Q: One arginine on the target, a flavin reductase from Actinoplanes, sits among both acidic and aromatic side chains of this antibody Fv. What does the site look like?

The target sequence: MDGGHRPKRPEWDCAACGRDWPCDPAREELAADTGGGTTLAVLMWTYLEDFALDAGPGPFAGAFDRFIAWTRGGTRGQ

The starting Fv: VH: QVQLQQPGTDLVKPGASVKLSCKASGYTNDFYFFHWVKQRPGQGLEWIGNIFLLDGEINQNEKFKNKATLTVDKSSSTAYMHLSSLTSEDSAVYYCAILEGLTFYWGQGTTLTVSS VL: DIVMTQSQKFMSTSVGDRVSVTCKASQNVRNVVAWYQQKPGQSPKALIYSASKRHSGVPDRFTGSGSGTDFTLTISDVQSEDLTEYFCEQYLYLPFTFGGGTKLEIK

Structure prediction before any mutation:
């Protein structure tokens, strides 16, 4: 059974819970797997590029907050 | 057009310290790290460490833990690297670079000469 | 530390040729690899990021490929200004590490 919180492409909903990926469980897994910090930020930039390719032309409002901003644990600008 | 400004040269005596600077401009956001890289004459590149502009978090190559100290001045978008207890092994070109997203932008480098 | 190995320190080529520079990572670095060109006395010039994406202003003759541990920079239709040194870099895991470099020389 697929119990992982992984992106269902090209929609990028979480395959496990149906929320926008990265969902909270996915964020916890990604931080744990990378150790956070610079590695987590770089990894999430690679996912943001994949998301942009799948989404095609159009507004990407909130994409930085969705994929990148949370990697630093900063202000909740969601 | 991200641009990084570094002084071209610095000449110092063994045992002294030096503070190298790197000023950034032309970037599209402030969510980035300043990186420092060492290149000795005729040799390859060594990553020294980075510092995040907004909160000053430092990640440093263990090889340079006791040699280099990184700081940043957020208001001027300027990164600094302090090198202590200089020896001839510290003679090198020191580059700064910005990783914006997945793309590196490099400064022209500062040539540091440690000579008696 | 992840070791980035460029097994060929020197490669001979001619203007108009196709040449491939290789780089092998000691661990999986996904696609988070850059390629740089460096001429004597100059700073590194970014050519490729994310293994295969060209940096702005880089000619089409430079292409990058690979993922995981094996990476290649290919220069088609080599020009005289391309006869210089090339480095790979992994920038996923700390510390970031560079290959030892490959110098392209006139045949």
């Amino acid at each position: 059974m697929d119990g992982g919180h992984r992106p269902k492409r090209p929609e990028w909903d979480c395959a496990a819970c149906g929320r926008d990926w990265p969902c909270d469980p996915a964020r916890e897994e990604l931080a744990a797997d990378t150790g956070g910090g610079t590695t987590l930020a770089v990894l999430m930039w690679t996912y943001l590029e994949d998301f942009a390719l799948d989404a095609g032309p159009g507004p990407f409002a909130g994409a930085f907050d969705r994929f990148i901003a949370w990697t630093r644990g900063g202000t909740r600008g969601q | 057009q991200v641009q990084l400004q570094q002084p071209g040269t610095d000449l110092v005596k063994p045992g002294a310290s030096v503070k190298l600077s790197c000023k950034a401009s032309g970037y599209t956001n402030d969510f980035y790290f300043f990186h420092w890289v060492k290149q000795r004459p005729g040799q390859g590149l060594e990553w020294i460490g980075n510092i995040f502009l907004l909160d000053g978090e430092i990640n440093q190559n263990e090889k340079f833990k006791n040699k280099a100290t990184l700081t940043v001045d957020k208001s001027s978008s300027t990164a600094y690297m302090h090198l202590s207890s200089l020896t001839s092994e510290d003679s090198a070109v020191y580059y700064c670079a910005i990783l914006e997203g997945l793309t590196f932008y490099w400064g022209q480098g500062t040539t540091l000469t440690v000579s008696s | 530390d992840i070791v980035m190995t460029q097994s060929q320190k020197f490669m001979s080529t001619s203007v108009g040729d196709r040449v491939s520079v290789t780089c092998k990572a000691s661990q999986n670095v996904r696609n988070v690899v850059a390629w740089y060109q460096q001429k004597p006395g100059q700073s590194p010039k970014a050519l490729i990021y994310s293994a295969s994406k060209r940096h702005s202003g880089v000619p089409d003759r430079f292409t990058g490929s690979g993922s995981g541990t094996d990476f290649t920079l290919t220069i088609s239709d080599v020009q005289s200004e391309d006869l210089t040194e090339y480095f790979c870099e992994q920038y996923l895991y700390l510390p970031f590490t560079f290959g030892g470099g490959t110098k392209l020389e006139i045949k």

A: That is R72, on a mostly helical surface. Heavy-chain loops surround it, while light-chain loops reach target T38, T39, V42 and E49. Numbering runs sequentially along each chain. Every structure and binding change here is computed, and none is confirmed by measurement.

Q: What's the binding verdict on heavy-chain N29->L with Y32->F?

A: Favorable: predicted binding is stronger. Neither original CDR-H1 residue holds a steady contact. Now L29 rests against target F60 and F64, and heavy-chain F31 also reaches target A69, while F32 stays unengaged. Leucine plausibly suits that aromatic patch better than a polar amide, but the edits come together, so neither takes sole credit. Both enter the template, the best design so far.

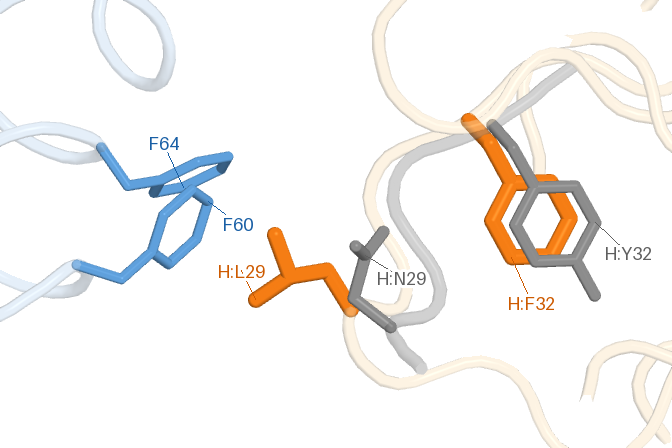
Heavy-chain N29->L and Y32->F near target F60 and F64, with old side chains gray, new ones orange and target residues blue. Only one of the repeated predictions is pictured each time, with dashes for its possible hydrogen bonds; only those that persist from model to model count as bonds in the text.

Q: Is the effect of heavy-chain T103->R on affinity positive, negative, or null?

A: Positive, by prediction, and the template takes it up. Neither threonine nor arginine at this CDR-H3 position touches the target consistently, so the contacts don't explain the gain.

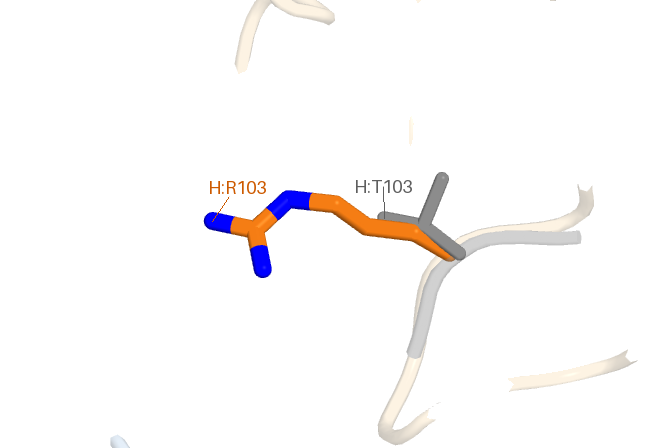
Heavy-chain T103->R, with no target residue close enough to draw.

Q: Is heavy-chain L29->V something I'd regret ordering?

A: Not really; modelled binding is about the same. Valine meets target F64 just as leucine does in the template, which suggests a smaller hydrophobic side chain suffices. The template keeps leucine.

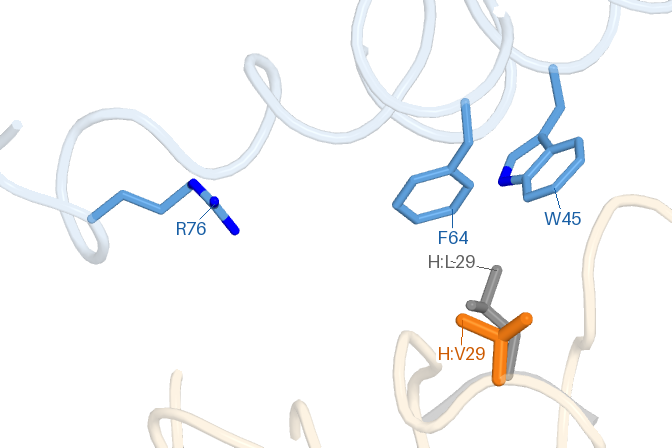
Heavy-chain L29->V with target W45, F64 and R76.

Q: Light-chain Y93->W: good idea or bad idea for binding?

A: Good idea; predicted affinity rises. Tyrosine in this CDR-L3 position lies against target T39. Tryptophan keeps that contact and extends to target T34, probably because its larger ring system covers more surface. The edit joins the template.

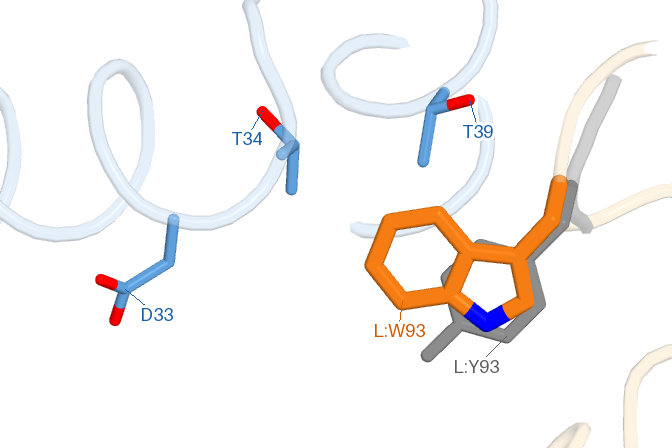
Light-chain Y93->W with target D33, T34 and T39.

Q: Tell me if light-chain Y91->R compromises binding.

A: Yes, predicted binding is severely compromised. Either residue at this CDR-L3 position only grazes target V42, and elsewhere heavy-chain F31 loses target A69. A charge may be poorly tolerated beside valine, or the tyrosine ring may support the loops. Tyrosine stays.

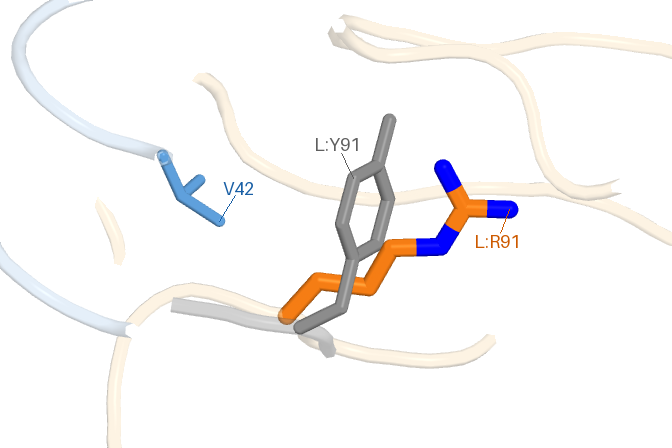
Light-chain Y91->R beside target V42.

Q: Would heavy-chain L102->F with light-chain K53->Y count as affinity-maturing?

A: No, the pair sharply erodes computed affinity. In CDR-H3, leucine contacts target W45, T46 and E49, whereas phenylalanine drops T46. In CDR-L2, lysine's salt bridge to target E49 gives way to tyrosine packing there and hydrogen bonding to target D50. Light-chain Y91 gains packing with target V42, and heavy-chain E57 loses its packing with target R72. The missing charge pair or the bulkier ring could be responsible; this candidate can't separate them. Neither edit is kept.

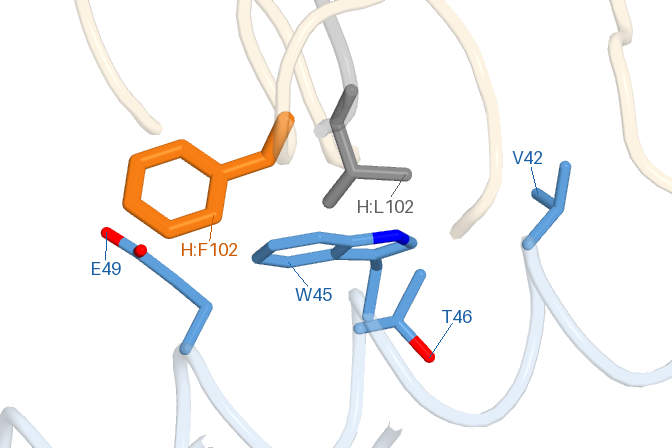
Heavy-chain L102->F with target V42, W45, T46 and E49.

Q: What's the verdict on heavy-chain F33->W with F52->W?

A: Indifferent: no real change is predicted. In CDR-H1, W33 keeps target T38 and adds G37 and R72. In CDR-H2, W52 lies against target R72 as phenylalanine does, while heavy-chain E57 stops packing there. Gains and losses may cancel, and the template retains both phenylalanines.

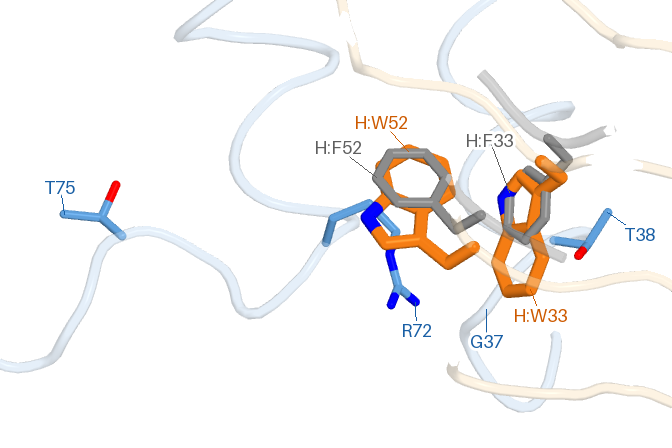
Heavy-chain F33->W and F52->W with target G37, T38, R72 and T75.

Q: Is heavy-chain N50->A positive, negative, or null for affinity?

A: Essentially null in the model. Alanine removes a CDR-H2 hydrogen bond to target T38, and light-chain L92 and L94 lose packing against target T39 and T38 respectively. In exchange, heavy-chain F33 meets target G37, heavy-chain H35 meets target T38, and heavy-chain N59 bonds to that threonine's backbone. The neighbors seem to compensate. Asparagine remains.

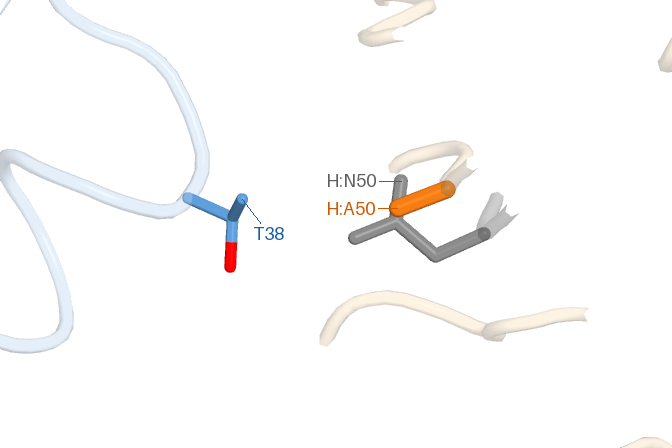
Heavy-chain N50->A beside target T38.

Q: Would I regret ordering heavy-chain L102->V?

A: Probably; binding is expected to get worse. Valine holds on to target W45 but gives up T46 and E49. Being shorter, it apparently can't span this stretch of helix as leucine does, and the template is unchanged.

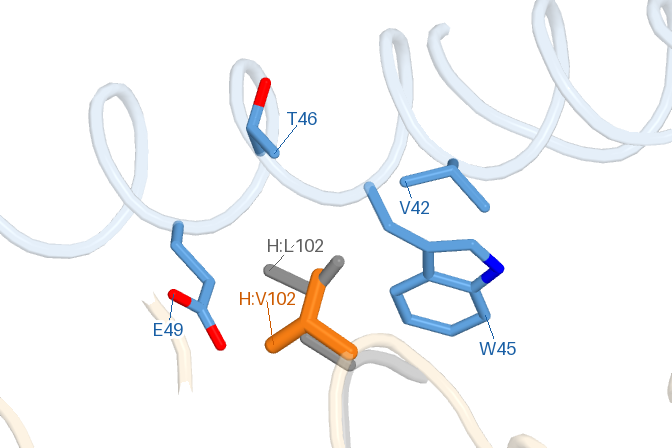
Heavy-chain L102->V with target V42, W45, T46 and E49.

Q: Is light-chain S50->A a good or bad idea?

A: Neither, really. Predicted binding holds steady. This CDR-L2 serine only brushes target E49, and alanine makes no lasting contact, so there seems little to lose. Serine stays.

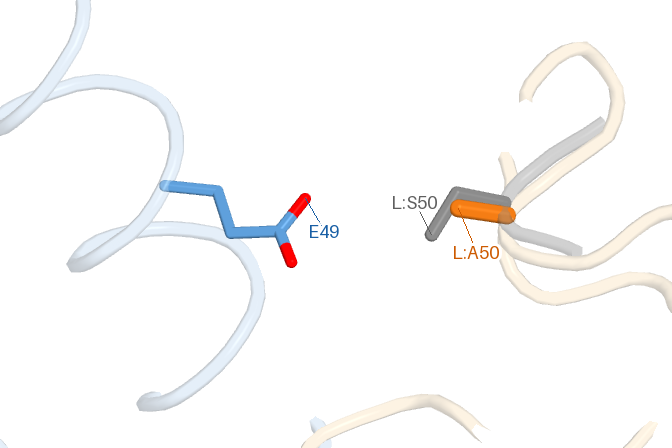
Light-chain S50->A beside target E49.

Q: Tell me whether heavy-chain L99->Y compromises binding.

A: Yes, badly, according to the prediction. Leucine at this CDR-H3 position just reaches target V42, and tyrosine has no steady contact. So small a loss doesn't explain the drop; perhaps the ring disturbs the loop's own packing. The template keeps leucine.

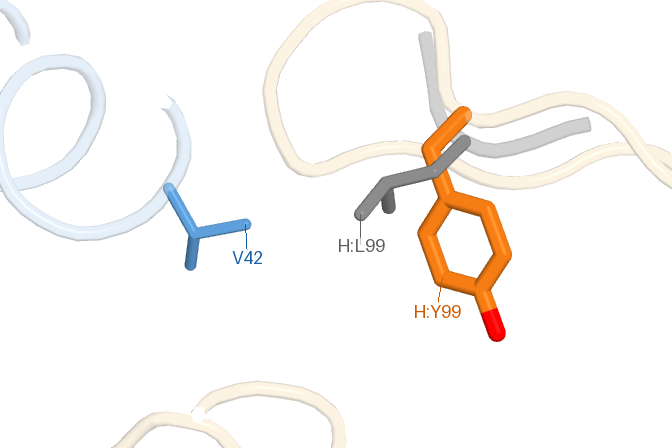
Heavy-chain L99->Y beside target V42.

Q: Would light-chain S50->I be an affinity-maturing edit?

A: No, modelled affinity stays flat. Isoleucine skims target T46 as well as E49 without settling against either. Together with the alanine candidate, that suggests a tolerant position on the fringe of the interface. The edit isn't carried forward.

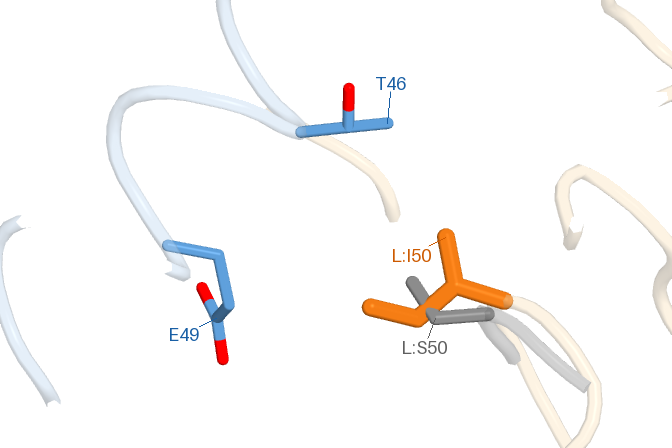
Light-chain S50->I with target T46 and E49.

Q: What's the binding verdict on heavy-chain D55->Y?

A: Unfavorable: predicted binding is weaker. The CDR-H2 aspartate forms a salt bridge with target R72, which tyrosine hardly touches. Heavy-chain F33 gains packing against that arginine while heavy-chain E57 loses it. A neutral ring seems a poor substitute for the opposing charge, and aspartate stays.

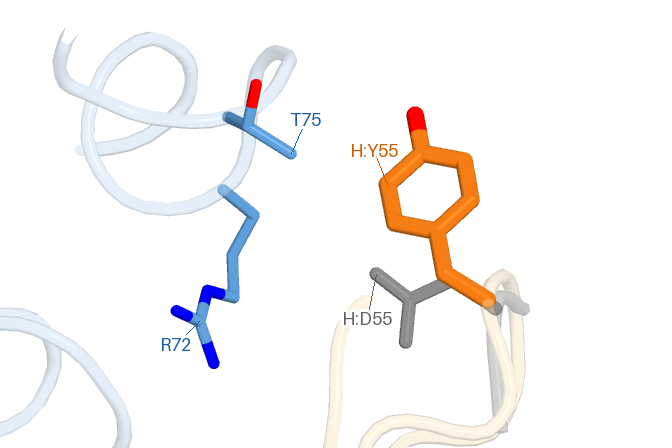
Heavy-chain D55->Y with target R72 and T75.

Q: Is the effect of heavy-chain D30->E positive, negative, or null?

A: About null, as computed. The CDR-H1 aspartate lies against target Q78 and hydrogen bonds to its backbone, and glutamate sustains neither contact. Q78 ends the target sequence and may be too mobile to contribute much. The template keeps aspartate.

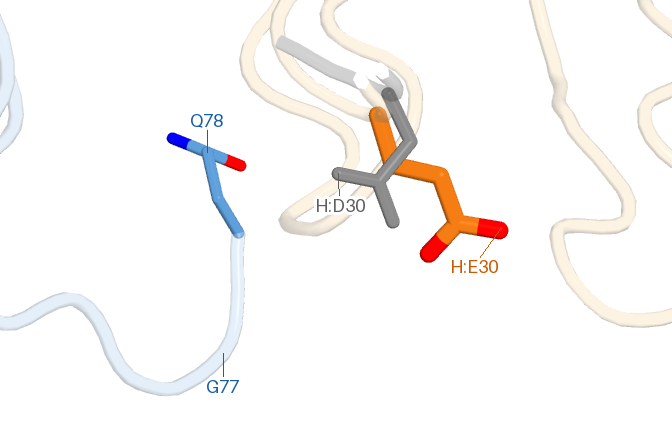
Heavy-chain D30->E with target G77 and Q78.

Q: Is heavy-chain G101->P an order I'd regret?

A: Probably; predicted binding gets far worse. Glycine in CDR-H3 makes only glancing contact with target W45, whereas proline presses against W45 and T46, so lost contact isn't the explanation. Proline restricts the backbone and may deny the loop a shape that glycine allows. Glycine stays.

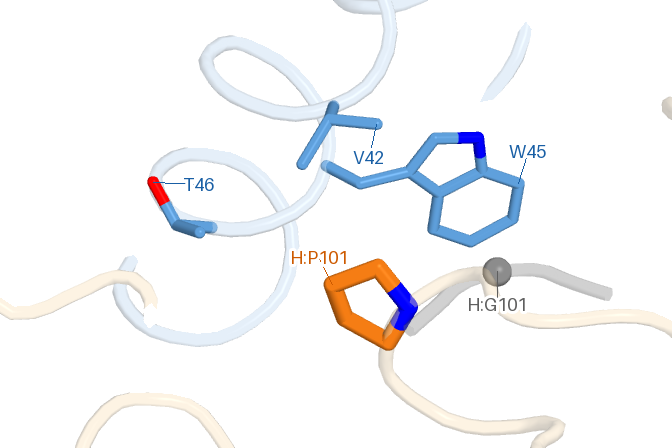
Heavy-chain G101->P with target V42, W45 and T46.

Q: Which design comes out best overall?

A: The template carrying heavy-chain N29->L, Y32->F and T103->R with light-chain Y93->W. It is predicted to bind far better than the starting Fv, and its interface is modelled with confidence.

Its sequence: VH: QVQLQQPGTDLVKPGASVKLSCKASGYTLDFFFFHWVKQRPGQGLEWIGNIFLLDGEINQNEKFKNKATLTVDKSSSTAYMHLSSLTSEDSAVYYCAILEGLRFYWGQGTTLTVSS VL: DIVMTQSQKFMSTSVGDRVSVTCKASQNVRNVVAWYQQKPGQSPKALIYSASKRHSGVPDRFTGSGSGTDFTLTISDVQSEDLTEYFCEQYLWLPFTFGGGTKLEIK

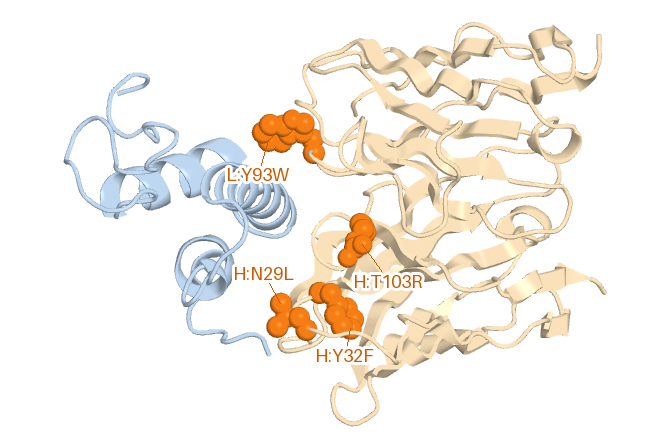
The whole final complex, with the target pale blue, the binder pale orange and side chains that differ from the start as orange spheres.

Q: What does this target want from a binder?

A: The predictions favor hydrophobic cover on its helices, flanked by charge pairs. Target F64 takes heavy-chain F31 and an aliphatic residue at heavy-chain 29, either leucine or valine. Target T34 and T39 favor tryptophan over tyrosine at light-chain 93, while heavy-chain F33 and light-chain L94 and F96 enclose target T38. Across target W45, T46 and E49, leucine fares best of the residues tried at heavy-chain 102.

For target R72, the models favor keeping the acid at heavy-chain 55, alongside heavy-chain E57 and F52. Light-chain K53 pairs with target E49, though its value is never isolated. Arginine is preferred to threonine at heavy-chain 103, without any steady contact.

The edits to avoid, by prediction, include the combination of heavy-chain L102->F and light-chain K53->Y, as well as light-chain Y91->R, heavy-chain L99->Y and heavy-chain G101->P. Those last three replace residues that scarcely meet the target, so sparse contact doesn't mean a position is free to change.